# Fitting a Minibinder to a Phage Tail Assembly Protein

A surface that mixes hydrophobic and charged groups poses a double problem: a binder must cover the nonpolar side chains without stranding the polar ones. The largely helical site on this Methylobacterium phage tail assembly protein is such a surface, with methionines, leucines and alanines among lysines, glutamates and an arginine. All structures and binding verdicts here are computed, not measured.

Target sequence: MPTVTLKKPIILGERQFAVIDIDEPTLGGIAAHEVSLASTGSETAALMAMLAAETGWPMDAVRKIKASEMEALAEILLPFAKGDPSGESGEASPPMSPIS

Starting binder, 88 residues: SEEMERLVDEALDILIEIAERGLSKETQKRILKAFKENSGGLSYIKVAVGMLIEALKEKDYETARDVIEDVAEEGVDLEGVIKKLREI

Predicted complex (target, then binder):
Amino acid sequence: MPTVTLKKPIILGERQFAVIDIDEPTLGGIAAHEVSLASTGSETAALMAMLAAETGWPMDAVRKIKASEMEALAEILLPFAKGDPSGESGEASPPMSPIS
Amino acid sequence: SEEMERLVDEALDILIEIAERGLSKETQKRILKAFKENSGGLSYIKVAVGMLIEALKEKDYETARDVIEDVAEEGVDLEGVIKKLREI
Repeated sequence: MPTVTLKKPIILGERQFAVIDIDEPTLGGIAAHEVSLASTGSETAALMAMLAAETGWPMDAVRKIKASEMEALAEILLPFAKGDPSGESGEASPPMSPIS
Repeated sequence: SEEMERLVDEALDILIEIAERGLSKETQKRILKAFKENSGGLSYIKVAVGMLIEALKEKDYETARDVIEDVAEEGVDLEGVIKKLREI
């Protein structure tokens, strides 16, 4: 079970956010990624939107995730959003690019 | 350290000025280049700069400052970053 526990919990007022349970992304999460990428042109903004949709976390919490941990989450999530539906991508592809 | 905190605050101040002029795609690329060239090969520098830019867009300067501080603690040369940012 792919679960990521943040080294330091994110605290927003009385709420704490520490555990991200990353199952295979839903079409809703993939759609959030595509909508954000189209509107912002930012892969990072798209990743954050996808993560917020998949976790139900407020964007304020997602923005406070450490960049090193966000990079680890990207390695888990982006193959599903950009690559082959099987989650395997190791080469450049005319329809889609692999995530390195 | 007090010197690192001063450099973080200086970098943030310059970035706020840049953001006030507008964060065009070209400007965002120049910001990324400034950090990347001074990162010593930090693997997540692109993600970090992306998060920094999104924080600046939201005027969430506390988060922007935290990102700058985090990469500096991991070895990014903020003096080099500042020099490059002043060219923008």

Initially, binder Y44, V47, M51 and E54 pack against the target, while T63 and D70 make polar contacts. Each mutant is built on the running best and compared with it. All mutations are in the binder.

## K57A and E58D

On binder helix 3, K57 grazes target T40 and E58 grazes target R63. This mutant is predicted to reduce affinity and has no reliable docked structure. Both side chains become shorter, but such faint contacts hardly explain the loss.

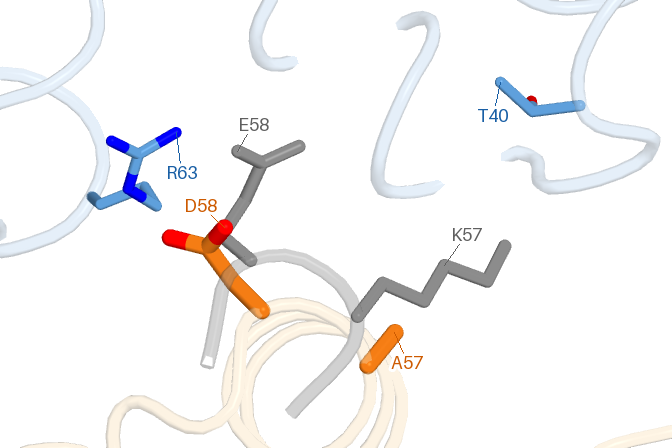
K57A and E58D near target T40 and R63, with old side chains gray, new ones orange and target residues blue. Throughout, dashed lines are the polar contacts of just the one model drawn; the discussion ignores those that don't recur across predictions.

## E54R and T63N

E54, on helix 3, rests against target A45 and M48; T63, on helix 4, hydrogen-bonds to target K64. Affinity probably sinks far below the running best. The binder cannot be placed with confidence, perhaps because an arginine replaces an acid near target R63.

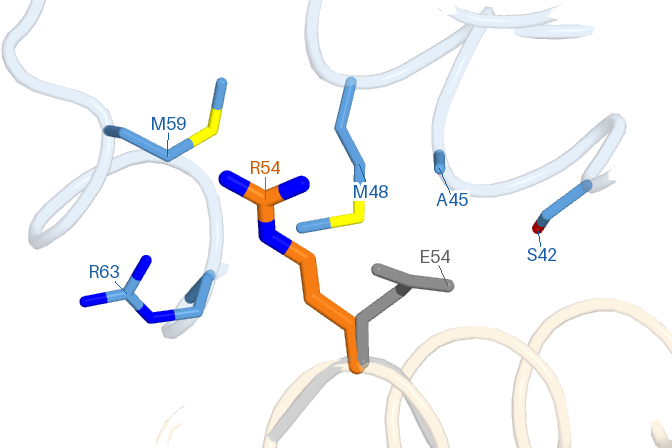
E54R, overlaid on the earlier pose, with target S42, A45, M48, M59 and R63.

## E58W and D60Y

E58 and the loop residue D60 both brush target R63. The pair appears strongly detrimental to predicted binding, and the pose becomes uncertain. Two bulky aromatics may suit this cationic spot less well than two acids.

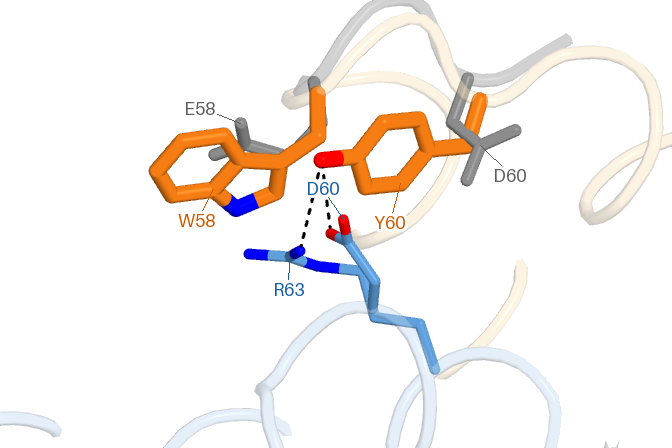
E58W and D60Y beside target D60 and R63.

## D60E and D70H

Binder D60 lies at the fringe of target R63, and D70, on helix 4, forms a salt bridge with target K66. The computed verdict is a large loss, with no dependable pose. D60E keeps its charge, so the likelier cause is replacing the partner of K66 with a mostly neutral histidine.

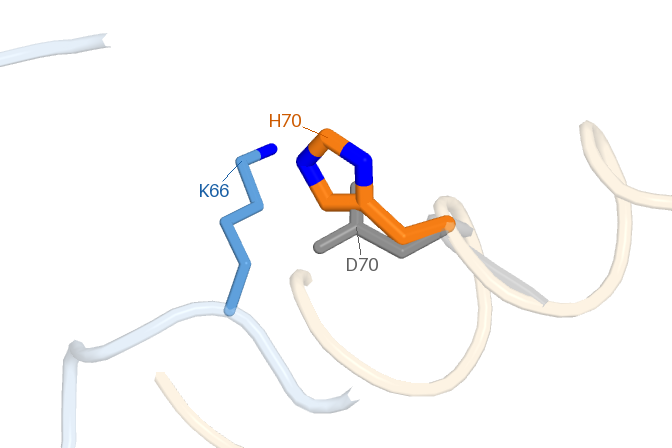
D70H, overlaid on the earlier pose, with target K66.

## Y44H and V47W

Binder Y44, in a loop, packs against target A67, S68 and E71, while V47, on helix 3, meets target M70 and E71. With these mutations, predicted affinity rises.

H44 keeps the tyrosine's partners. W47 keeps the valine's and also reaches target T44, L47, A74 and L78, and binder S43 gains a hydrogen bond to target E71. The broad indole probably covers nonpolar surface that valine could not reach, although neither mutation is tested alone. Both are carried forward in the new running best.

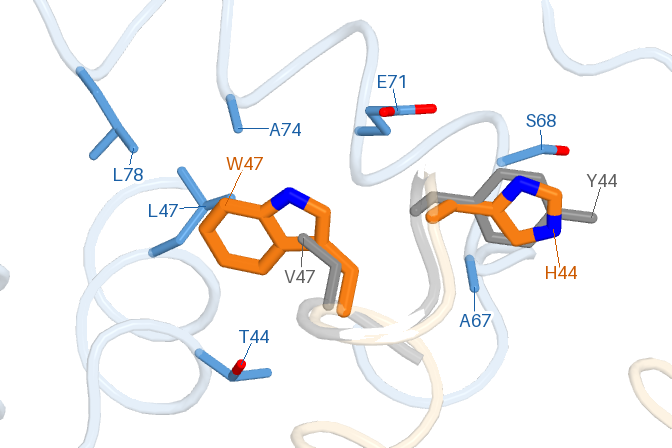
Y44H and V47W among target T44, L47, A67, S68, E71, A74 and L78.

## E54L and K57Q

In the updated model, binder E54 hydrogen-bonds to target S42 besides packing on A45 and M48; K57 still grazes target T40. The mutant is predicted to weaken binding.

L54 packs against target T44, A45 and M48, and Q57 finds no lasting partner. Binder M51 gains contact with target M48, and binder E58 forms a salt bridge with target R63. These additions apparently cannot repay the lost hydrogen bond.

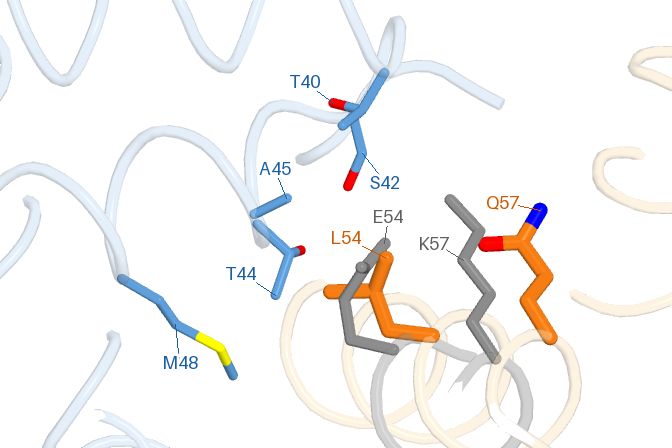
E54L and K57Q with target T40, S42, T44, A45 and M48.

## M51I and D60W

M51, on helix 3, nestles among target T44, R63, I65, A67 and M70, and binder D60 now forms a salt bridge with target R63. Affinity probably drops far below the running best. No trustworthy pose emerges. Branched isoleucine may fit poorly where flexible methionine lay, and tryptophan cannot replace the ion pair.

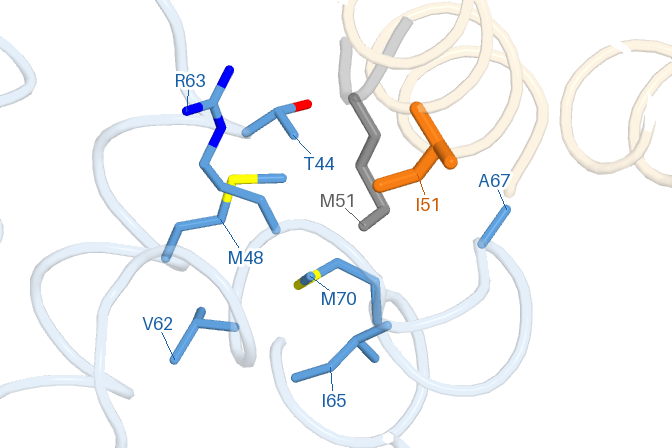
M51I among target T44, M48, V62, R63, I65, A67 and M70.

## K46R and E54R

K46, on helix 3, forms a salt bridge with target E43, and binder E54 bonds to target S42. The combination appears highly detrimental to modelled binding and leaves the docking unresolved. Since K46R preserves charge, suspicion falls on the charge reversal at 54.

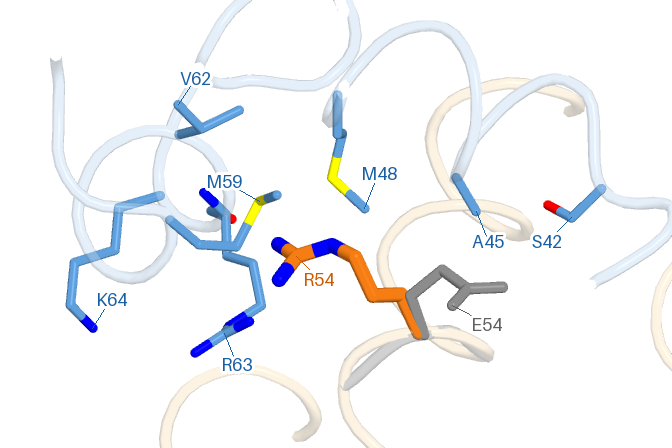
E54R, overlaid on the earlier pose, with target S42, A45, M48, M59, V62, R63 and K64.

## H44N and E54L

Binder H44 lies against target A67, S68 and E71, and E54 contacts target S42, A45 and M48. The prediction is a steep decline.

N44 retains the same neighbors, while L54 touches target T44 and A45, losing S42 and M48. The deficit exceeds that of E54L with K57Q, hinting that a ring at 44 matters, though the comparison does not isolate it.

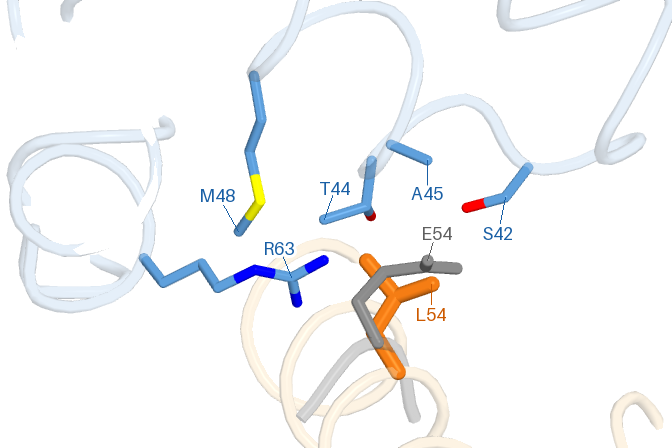
E54L with target S42, T44, A45, M48 and R63.

## A48L and E58M

A48, on helix 3, just reaches target A67, and binder E58 leans on target R63. With these mutations, expected affinity falls sharply and the binder's placement is unclear. Leucine may crowd the interface, while methionine removes a negative charge beside the arginine.

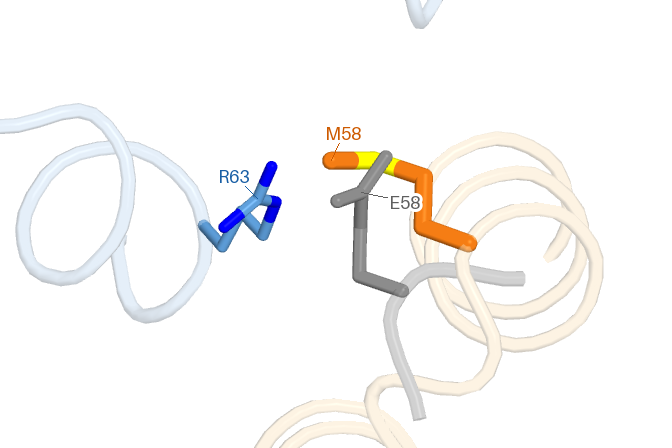
E58M beside target R63.

## E54A and D60N

Binder E54 and D60 engage target S42 and R63, respectively. This mutant is predicted to reduce affinity greatly and yields no credible pose. Removing both carboxylates plausibly costs a hydrogen bond and a salt bridge at once.

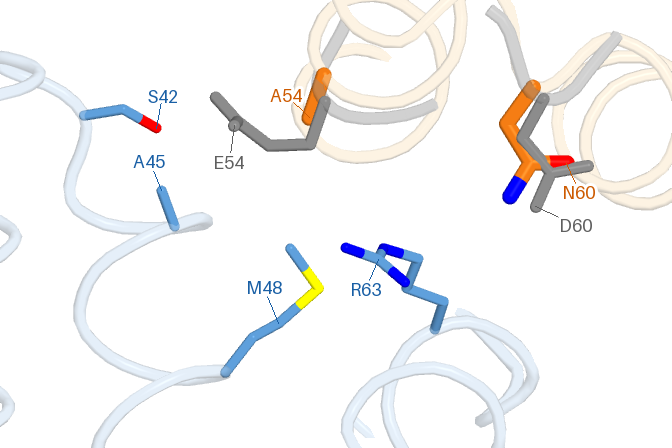
E54A and D60N with target S42, A45, M48 and R63.

## G50V and E54M

G50, on helix 3, skims target T44, one turn from the bond between binder E54 and target S42. Affinity probably ends far below the running best, and the docking is unreliable. Valine may be too large for the gap, and methionine offers length without glutamate's hydrogen bonding.

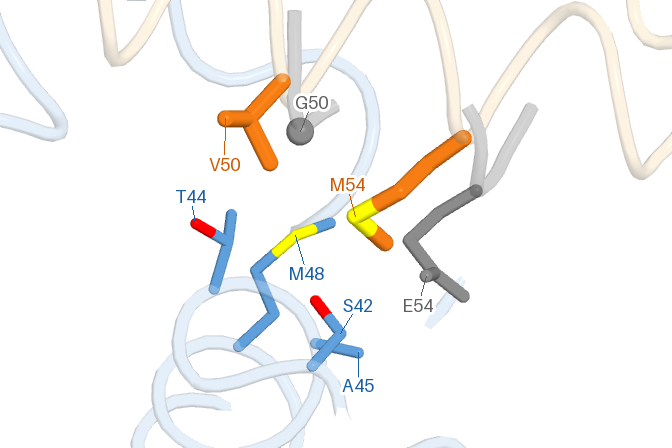
G50V and E54M with target S42, T44, A45 and M48.

## A48H and E54K

Binder A48 borders target A67, while E54 sits against target S42, A45 and M48. The pair appears very harmful to predicted binding, with no well-defined complex. Added bulk at 48, reversed charge at 54, or both could be responsible.

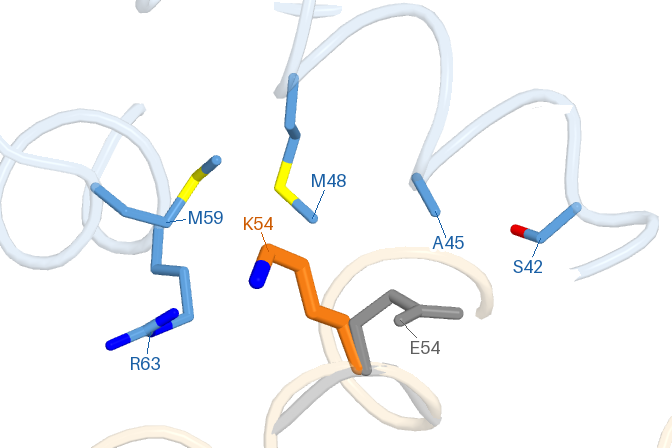
E54K, overlaid on the earlier pose, with target S42, A45, M48, M59 and R63.

## E54T and K57R

Binder E54 spans target S42, A45 and M48, and K57 lightly touches target T40. The computed result is much weaker binding.

T54 only grazes target S42, T44 and A45, and R57 holds no steady contact, although binder E58 gains a salt bridge with target R63. Threonine is polar but seems too short to reproduce glutamate's bond and packing.

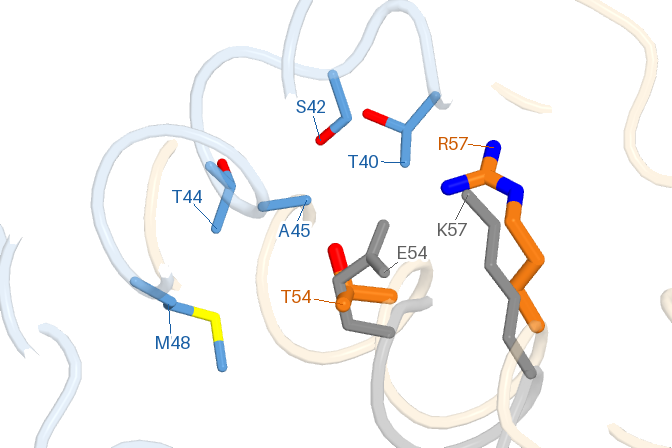
E54T and K57R with target T40, S42, T44, A45 and M48.

## K46T and E54Y

Binder K46 pairs with target E43, and E54 with target S42. Here predicted affinity falls steeply, and no convincing pose remains. Threonine cannot form the salt bridge, and a rigid tyrosine is probably a poor substitute for glutamate.

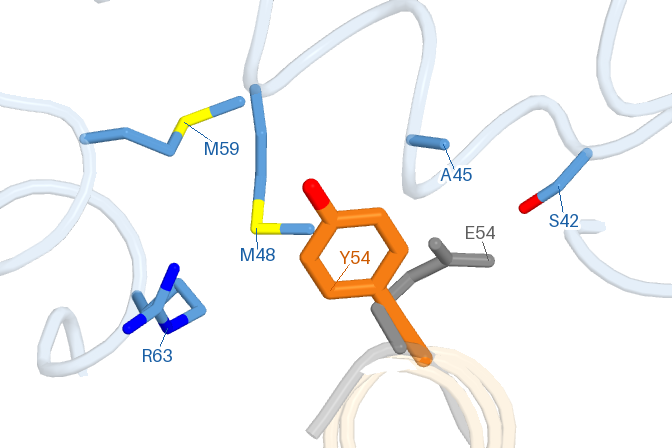
E54Y with target S42, A45, M48, M59 and R63.

## T63L and R86K

Binder T63 hydrogen-bonds to target K64, whereas R86, on helix 5, has no persistent target contact. This mutant is predicted to enhance affinity.

L63 gives up the hydrogen bond and packs against target R63 and K64, presumably along their hydrocarbon stems. K86 remains unengaged, so leucine is the likelier contributor, though it is not tested alone. Both mutations join the running best.

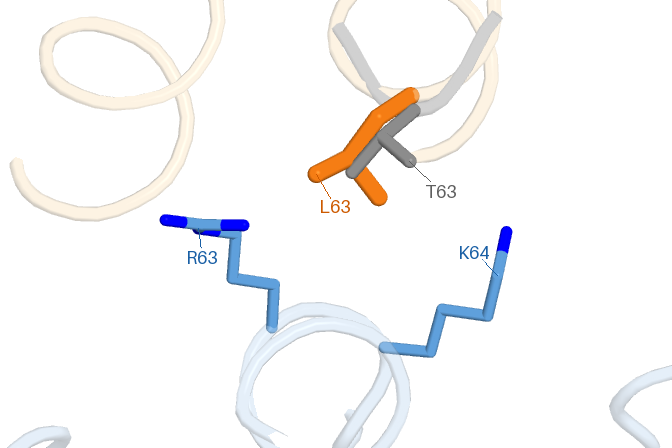
T63L with target R63 and K64.

## S43T and A48M

S43, in a binder loop, hydrogen-bonds to target E71, and binder A48 lies at the edge of target A67. Affinity probably sinks far below the running best, and the pose is indeterminate. Threonine keeps a hydroxyl, so crowding at 48 is plausible, consistent with the leucine and histidine mutants.

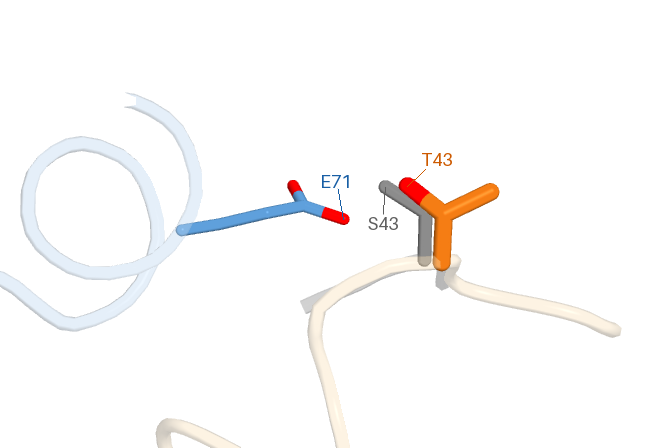
S43T, overlaid on the earlier pose, with target E71.

## The resulting design

The best design overall carries Y44H, V47W, T63L and R86K. It is predicted to bind far better than the starting design, with a confidently modelled interface.

Final sequence: SEEMERLVDEALDILIEIAERGLSKETQKRILKAFKENSGGLSHIKWAVGMLIEALKEKDYELARDVIEDVAEEGVDLEGVIKKLKEI

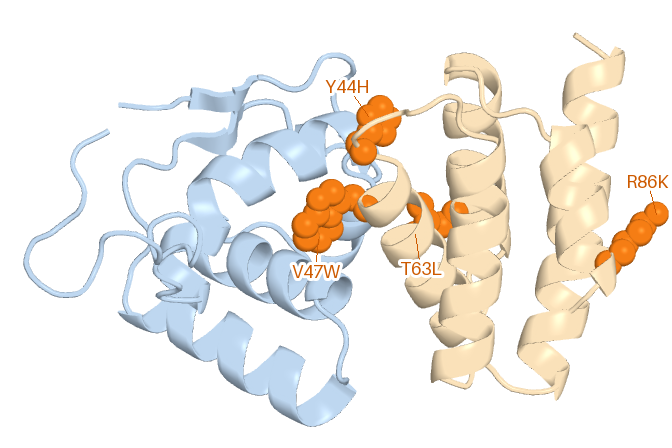
The final complex, with the target pale blue, the binder pale orange and side chains that differ from the start as orange spheres.

## What this target wants

The predictions favor a nonpolar core on binder helix 3: a large aromatic at 47, reaching target L47, A74 and L78, and a flexible methionine at 51 against target T44, A67 and M70. Beside it, they favor histidine at 44, over target A67, S68 and E71, and leucine at 63, along target R63 and K64.

Polar anchors complete the modelled interface: binder S43 to target E71, E54 to target S42, and D70 to target K66. Every mutant replacing E54 is predicted to bind worse, whether the substitute is small, hydrophobic, polar or basic.

The predictions discourage enlarging binder positions 48 and 50, stripping the acids at 58 and 60 near target R63, or removing the positive charge at 46 opposite target E43. Because all mutations come in pairs, these preferences for single positions remain inferences.